A nanobody against an acidic face of a 2Fe-2S ferredoxin-type protein

A surface crowded with glutamates poses an awkward chemical problem. Carboxylates are costly to take out of water unless they receive hydrogen bonds or countercharges, while the nonpolar side chains between them are best covered by something equally nonpolar. A binder has to meet both demands within a small area. The target here, a 2Fe-2S ferredoxin-type domain-containing protein from Verrucomicrobiota, presented such a surface across helix, strand and loop.

The target sequence was: MCLGGHAEDWDSSCRQVGRGRFDNLRMAKITILPAQATAEVPDGENLIEAGEAAGVEMEAGCFNCSCGTCVAEVVSGMENITEPTPEELDVLDQWNKDPEKFRLTCCNKILHGEVVLRAGH

The starting nanobody was: QVQLQESGGGLVQPGGSLRLSCAASGFTISDYYMRWYRQAPGEEREFVAFIFPRIDATNYADSVKGRFTISRDNGKNTLYLQMNSLKPEDTAVYFCVASRRYRGSSWGQGTQVTVSS

In silico complex, binder last:
């Protein structure tokens, strides 16, 4: 049996550290406003791909936290999103966006639970 | 590199069925986020269905749930859209779309589906 590794996330022969089989059954929920589009996505999914899974064509330019094109308002669920890096904070500041309300979707993930984003600037 | 070729569109009567195919080359389809969009004349394109890489989790637009099924065949490197109980409102050009995390999307050329009596 897997070492369980890691608790539930690792074992050499399951390698696949990805015990992911059971972990892949844990799903978060994304909602994109104003479209009211929703999807269940695996925990840890990137916010752009989560929005695409909900059926929204998400805006992204660089995918590396540098251009700001992907900025979105987080209507709820900020605690369920990865924490901002200094690079993200600098980009948000350049666009006059409050990181308590806005995040760059291209370089952040929905970790679990629910997140509601408003697509657009 | 990433090449997508849709086929299987055509004229069908209301209530009928079609299966669209999207043959992929230049990449392994199961490693990509795959989806279908459609666009009717004079309208913005509309999401239809999505399937995650490597797992069989899917999502559908409300207007097609229960009637359409997205799937893939990894041996043929092909994405499918099974469309049942077709309605005139389903008339559109259907596009296969592929992306990888952290990269933009690639679109096929589209295949026309016309539902008319």
């Amino acid at each position: 049996m897997c070492l369980g590794g890691h608790a539930e996330d690792w074992d050499s022969s399951c390698r696949q550290v990805g015990r992911g089989r059971f972990d892949n059954l844990r799903m978060a929920k994304i909602t994109i406003l104003p479209a009211q589009a929703t999807a269940e996505v695996p925990d840890g999914e990137n916010l752009i791909e989560a929005g695409e899974a909900a059926g929204v064509e998400m805006e992204a330019g660089c995918f590396n936290c540098s251009c700001g094109t992907c900025v979105a308002e987080v209507v709820s669920g900020m605690e369920n999103i990865t924490e901002p890096t200094p690079e993200e904070l600098d980009v948000l500041d350049q666009w006059n966006k409050d990181p308590e309300k806005f995040r760059l979707t291209c370089c952040n993930k929905i970790l679990h639970g629910e997140v509601v984003l408003r697509a657009g600037h | 590199q990433v090449q997508l070729q849709e086929s299987g569109g055509g004229l069908v009567q209301p209530g009928g069925s079609l299966r669209l195919s999207c043959a992929a080359s230049g990449f392994t389809i199961s490693d990509y986020y795959m989806r279908w969009y459609r666009q009717a004349p004079g309208e913005e394109r509309e999401f239809v269905a999505f399937i995650f890489p490597r797992i069989d989790a899917t999502n559908y637009a409300d207007s097609v749930k229960g009637r359409f099924t997205i799937s893939r065949d990894n041996g043929k490197n092909t994405l499918y859209l099974q469309m049942n109980s077709l309605k005139p409102e389903d008339t559109a050009v259907y596009f296969c779309v592929a992306s990888r995390r952290y990269r933009g999307s690639s679109w096929g050329q589209g295949t026309q589906v016309t539902v008319s009596s």

Residues are numbered sequentially along each chain, with no antibody numbering scheme. All structures and effects described here come from computer prediction, and none was measured.

In the starting model, the nanobody's Y33 in CDR1 hydrogen bonded to target E45 and lay against E45 and E49, while its R35 formed a salt bridge with E52. In CDR2, F50 and F52 rested on the target, and N59 hydrogen bonded to the backbone of T38 and A53. CDR3 brought R101 to target E45 and N46, and Y102 to F63. Framework residues Y37, R45 and F47 met the target loop carrying G55 and E57. Each candidate was made from the current lead, initially this design, and compared with it.

The first candidate carried F52H in CDR2, and predicted affinity fell. The phenylalanine had covered target V41, P42 and A53 and leaned on E45, whereas the histidine variant could not be placed with confidence. A smaller, more polar ring probably made a poorer cover for this largely nonpolar patch.

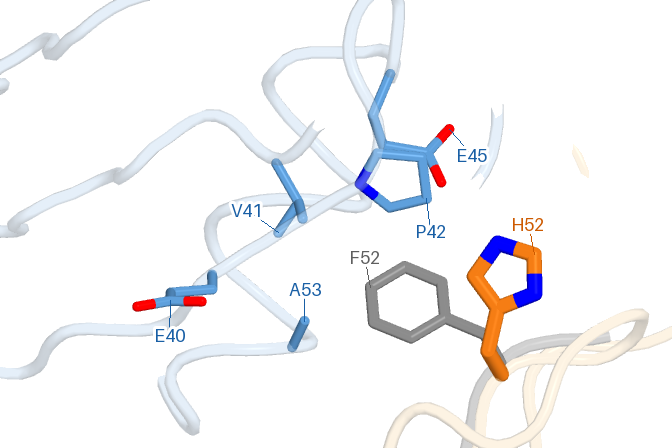
F52H laid onto the earlier design's pose near target V41, P42, E45 and A53, with the old side chain gray, the new one orange and target residues blue. In every panel, a dashed line is a polar contact in that particular model; only those that persist from model to model count as bonds in the text.

F50L, also in CDR2, lowered predicted affinity. F50 had lain against the target helix at E52 and A53, and with leucine there was no reliable binding geometry. Leucine is still hydrophobic, so the ring's size or flat shape seemed to matter.

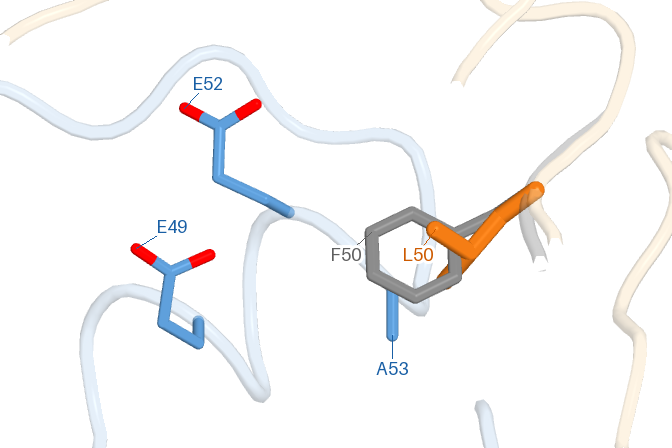
F50L laid onto the earlier design's pose, beside target E49, E52 and A53.

With Y102V in CDR3, predicted affinity dropped. The tyrosine had contacted target F63, and the valine variant's position was uncertain. A short side chain branched close to the backbone may have been unable to reach that ring.

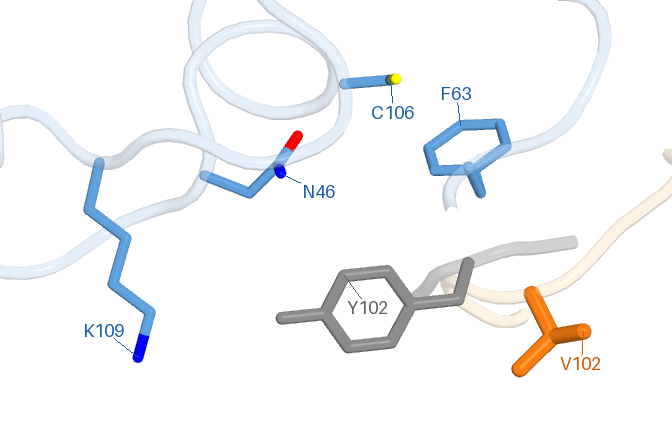
Y102V with target N46, F63, C106 and K109.

The double mutation Y33R/F50Y brought a fall in predicted affinity. It altered both the tyrosine bonded to target E45 and the ring on E52 and A53, and no dependable complex emerged. Arginine might seem a natural partner for glutamates, but its own effect could not be separated from that of F50Y.

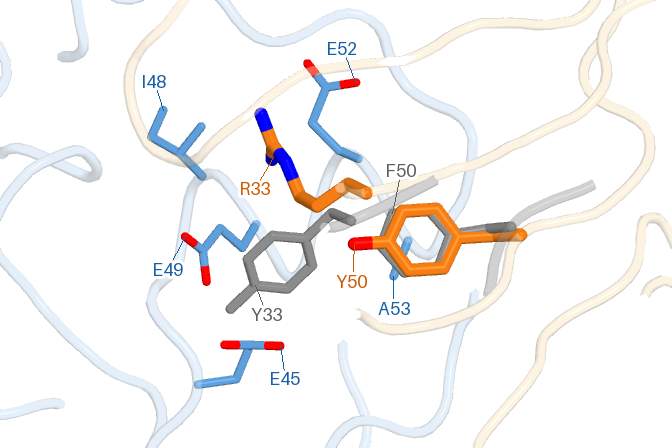
Y33R/F50Y with target E45, I48, E49, E52 and A53.

A57V in CDR2 raised predicted affinity. The alanine had only grazed target M27, while valine settled against it, and the nanobody shifted its pose. The added methyl groups plausibly filled a gap beside the nonpolar methionine, although the repositioning may also have contributed. This candidate became the current lead.

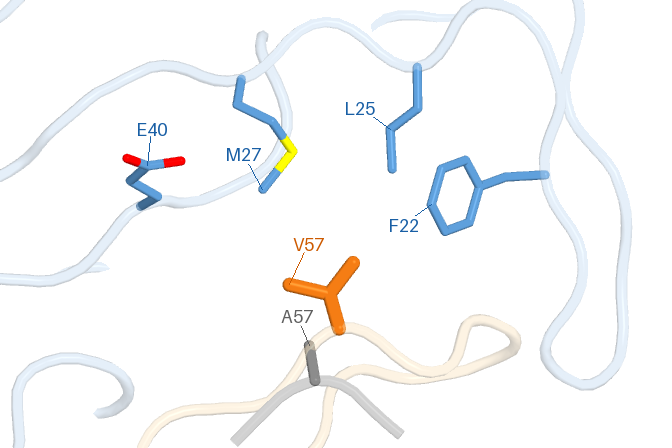
A57V with target F22, L25, M27 and E40.

F50Y was then tried alone on that lead, and predicted affinity fell sharply. The fit against target E52 and A53 gave way to an unresolved arrangement. Tyrosine adds only a hydroxyl, which suggested that there was little room at the tip of the ring, or no good partner for a buried polar group.

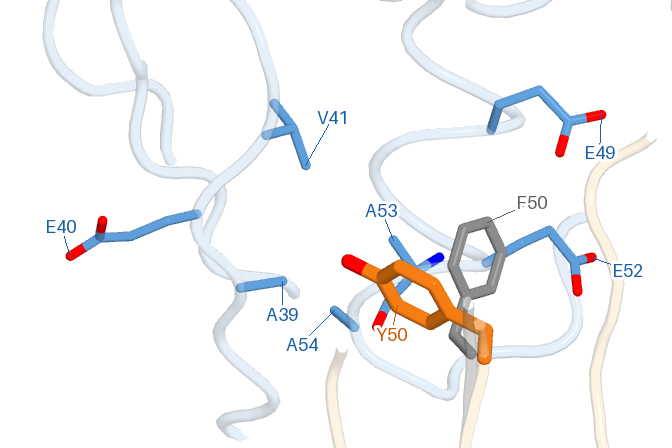
F50Y laid onto the earlier design's pose, with target residues including V41, E52, A53 and A54.

A steep fall in predicted affinity followed F50N. Asparagine replaced the ring on target E52 and A53 with a short polar amide, and the model found no convincing way to dock it. Nonpolar cover appeared to be worth more here than the chance of a hydrogen bond to glutamate.

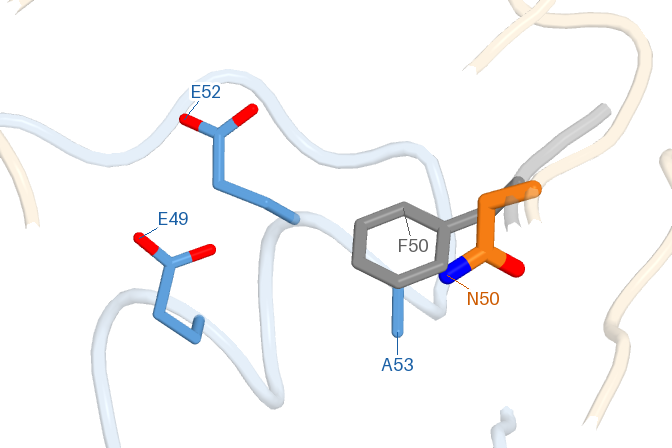
F50N beside target E49, E52 and A53.

Predicted affinity rose with G104P in CDR3. Glycine had made no consistent contact, whereas proline sat against target F63. Proline rings stack well on aromatic faces, and they also restrict the backbone, so the mutation may have steadied the loop as well as adding contact. It was carried forward together with A57V.

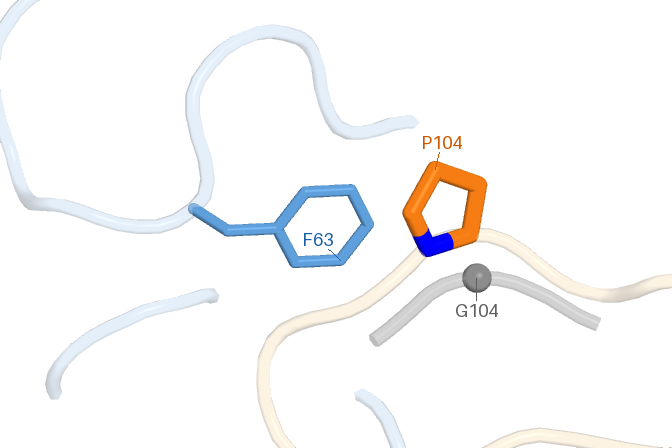
G104P beside target F63.

The next candidate, Y102L, increased predicted affinity. In the current lead, the tyrosine by now only brushed target N46, F63, C106 and K109. Leucine fitted against N46 and F63, and its backbone made a hydrogen bond to E49. Longer than valine but more compact than tyrosine, it probably reached F63 while letting the main chain settle near the glutamate. It joined the lead.

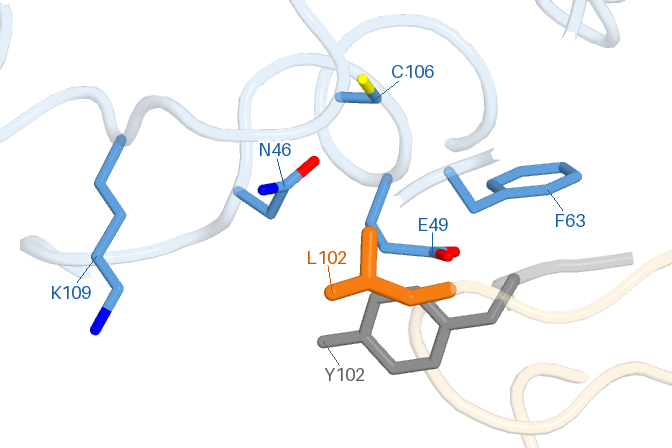
Y102L with target N46, E49, F63, C106 and K109.

R100E/S105A, both in CDR3, gave a rise in predicted affinity. Nanobody residue 100 was in marginal contact with target E49 before and after, and residue 105 had no lasting contact in either form. The contacts did not explain the gain, which was surprising for an arginine replaced by glutamate near an acidic surface. Neither mutation could be credited alone, and both were kept.

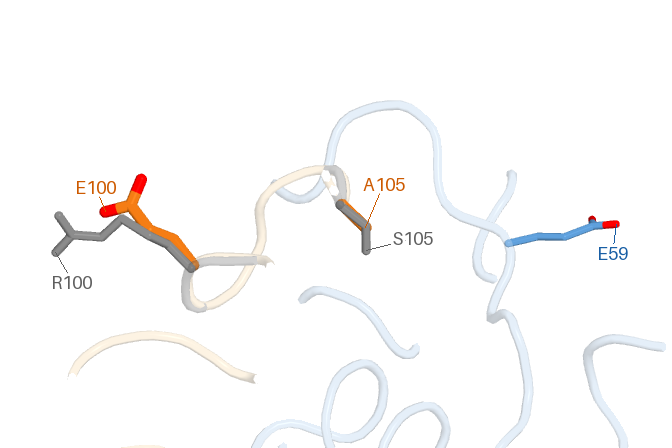
R100E/S105A with target E59.

F50G caused a large drop in predicted affinity. Glycine removed the side chain that had rested on target E52 and A53, and the model lost any clear placement for the nanobody. An unfilled space and a looser backbone were both plausible costs.

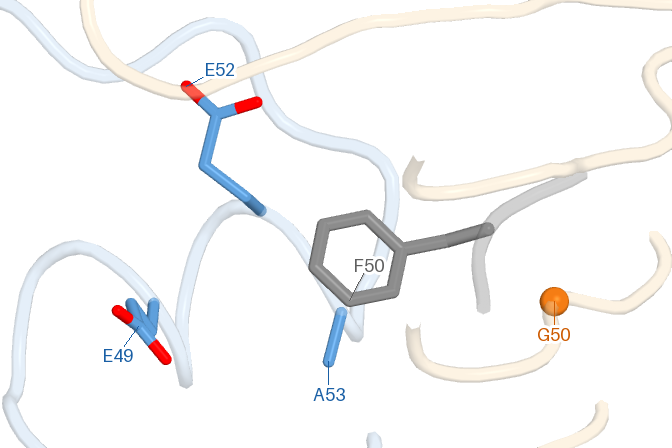
F50G beside target E49, E52 and A53.

R54G in CDR2 left predicted affinity essentially unchanged. Neither arginine nor glycine engaged the target in a sustained way, so this positive charge apparently contributed little despite the acidic site. The current lead retained R54.

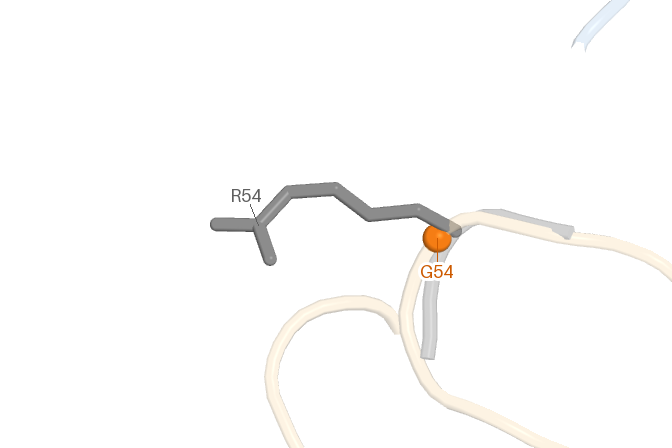
R54G, with no target residue close enough to be drawn.

With F52I/L102N, predicted affinity fell a long way. Isoleucine replaced the ring over target V41, P42, E45 and A53, while asparagine put an amide where leucine had met N46 and F63. No trustworthy pose remained. Either loss of nonpolar surface could have been responsible, or both.

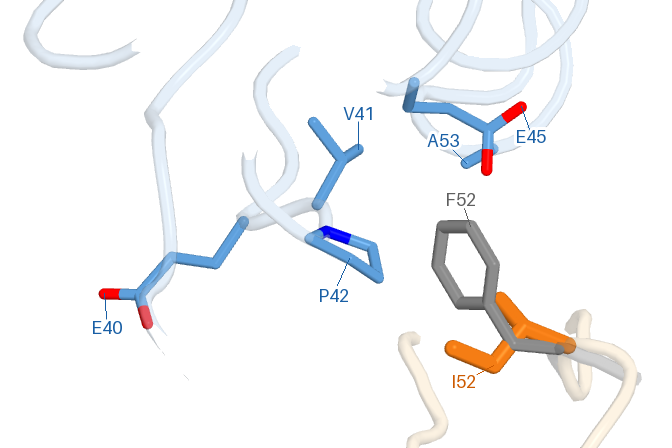
The F52I mutation laid onto the earlier design's pose, with target E40, V41, P42, E45 and A53.

Y33L/F52P reduced predicted affinity severely. Leucine could not supply the hydrogen bond from Y33 to target E45, and proline offered much less surface for V41, P42 and A53 and may have distorted CDR2. With the variant's position undetermined, the share of each mutation stayed unknown.

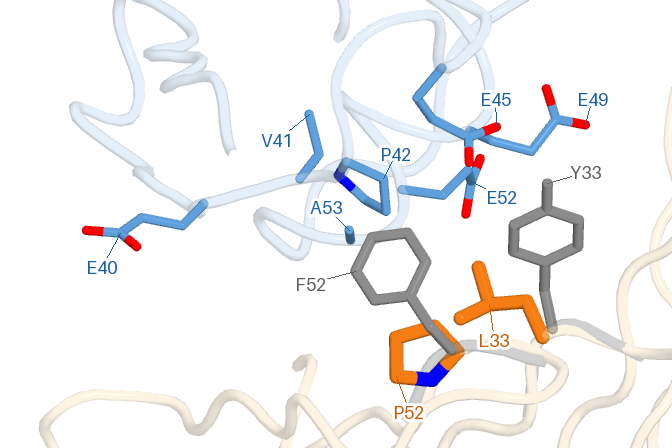
Y33L/F52P laid onto the earlier design's pose, with target residues including V41, P42, E45, E49 and A53.

The reversion L102Y lowered predicted affinity. Tyrosine made only glancing contacts with target N46, E49, F63, C106 and K109, in place of leucine's close fit and backbone hydrogen bond. The preference for leucine therefore held with E100 and A105 present.

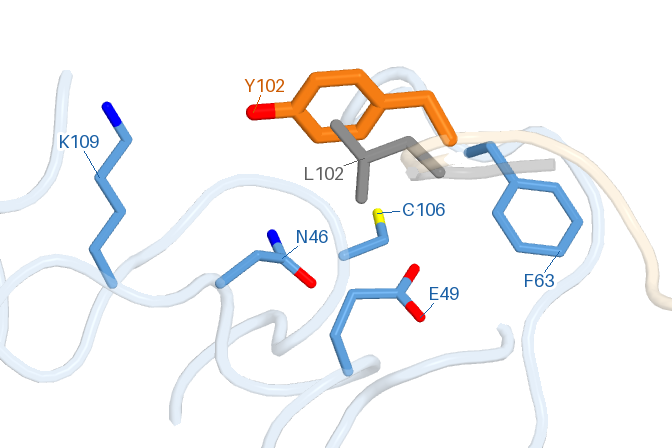
L102Y with target N46, E49, F63, C106 and K109.

Under L102F, predicted affinity declined. Phenylalanine still lay against target F63, but the packing on N46 and the backbone bond to E49 were gone, and the nanobody's P104 lost its own contact with F63. Since this ring has no hydroxyl, aromatic bulk seemed the likely problem for both phenylalanine and tyrosine. Here one residue kept its contact at a neighbor's expense.

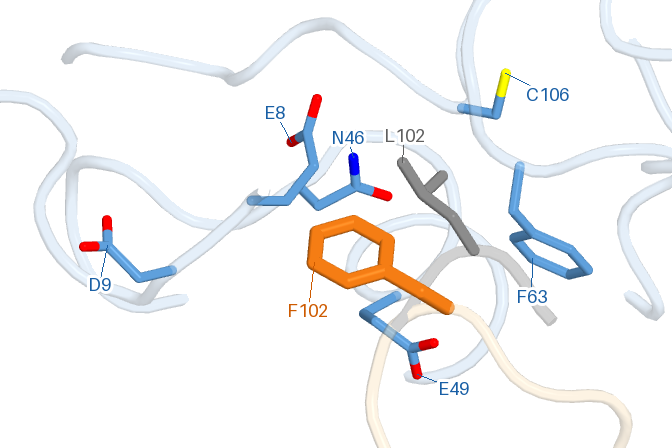
L102F with target residues including N46, E49, F63 and C106.

F50I sent predicted affinity down steeply. Isoleucine took the place of the ring on target E52 and A53, and the complex was no longer well defined. As with leucine, a branched aliphatic group apparently could not stand in for the flat face of phenylalanine.

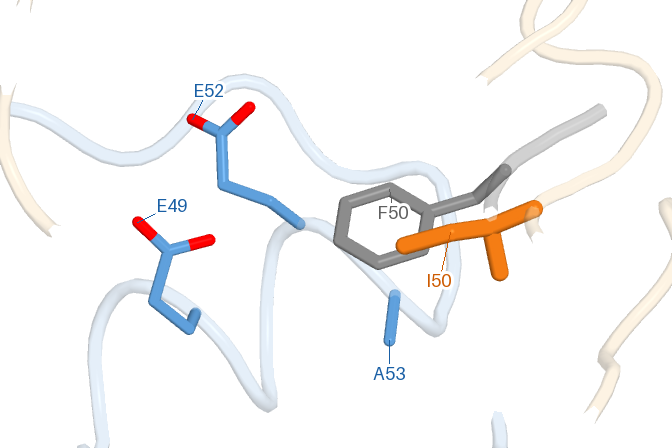
F50I beside target E49, E52 and A53.

For L102D/P104L, the fall in predicted affinity was large. Both nanobody residues had touched target F63, and changing them left no credible docking arrangement. Aspartate would bring a negative charge near E49, and leucine would remove proline's restraint on the loop, but these possible causes were not tested separately.

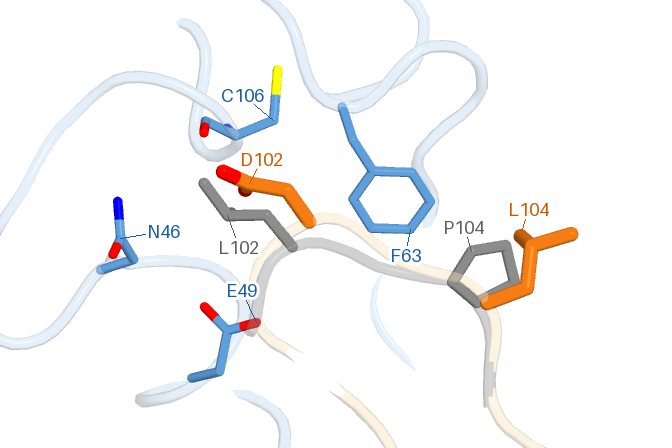
L102D/P104L laid onto the earlier design's pose, with target N46, E49, F63 and C106.

The best design overall carried A57V/R100E/Y102L/G104P/S105A. Its predicted affinity was far above that of the starting nanobody, and its interface was modelled with confidence.

Its sequence was: QVQLQESGGGLVQPGGSLRLSCAASGFTISDYYMRWYRQAPGEEREFVAFIFPRIDVTNYADSVKGRFTISRDNGKNTLYLQMNSLKPEDTAVYFCVASERLRPASWGQGTQVTVSS

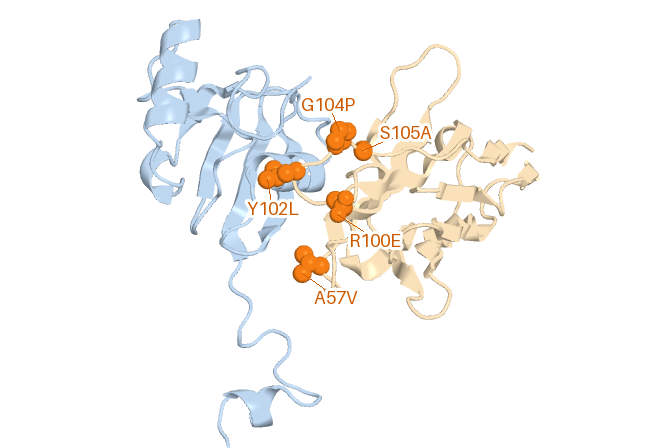
The whole final complex, with the target pale blue, the nanobody pale orange and side chains that differ from the start as orange spheres.

For this target, the predictions favor a binder anchored by two phenylalanines in CDR2. F50 lay on target E52 and A53, and every replacement tried, whether smaller, aliphatic or hydroxylated, lowered predicted affinity. F52 covered target V41, P42, E45 and A53. The case for it was somewhat thinner, because only histidine was tested alone, but no candidate that replaced it held up.

Around that core, the predictions favor modestly sized nonpolar side chains: valine at nanobody position 57 for target M27, and leucine at 102 with proline at 104 for F63. Position 102 appeared to need enough length to reach F63 while leaving its backbone free to bond to E49, so valine and aromatic rings are best avoided there. Asparagine and aspartate also look unpromising, though each was tried only alongside another mutation.

The polar contacts in the final model ran from nanobody Y33 to target E45, R35 to E52, R45 to E57, and R101 to N46, the last no longer making its salt bridge to E45. Y37 bonded to the backbone of target G55, against which F47 also rested, and N59 to the backbone of T38 and A53. None of these nanobody residues was mutated alone, so their value is inferred from the structure. Positive charge without a close partner brought no evident benefit, since R54 was dispensable and R100 was replaced in a candidate that improved. What the predictions favor is hydrogen bond donors and arginines placed directly on the target's polar groups, with closely fitted nonpolar side chains in between.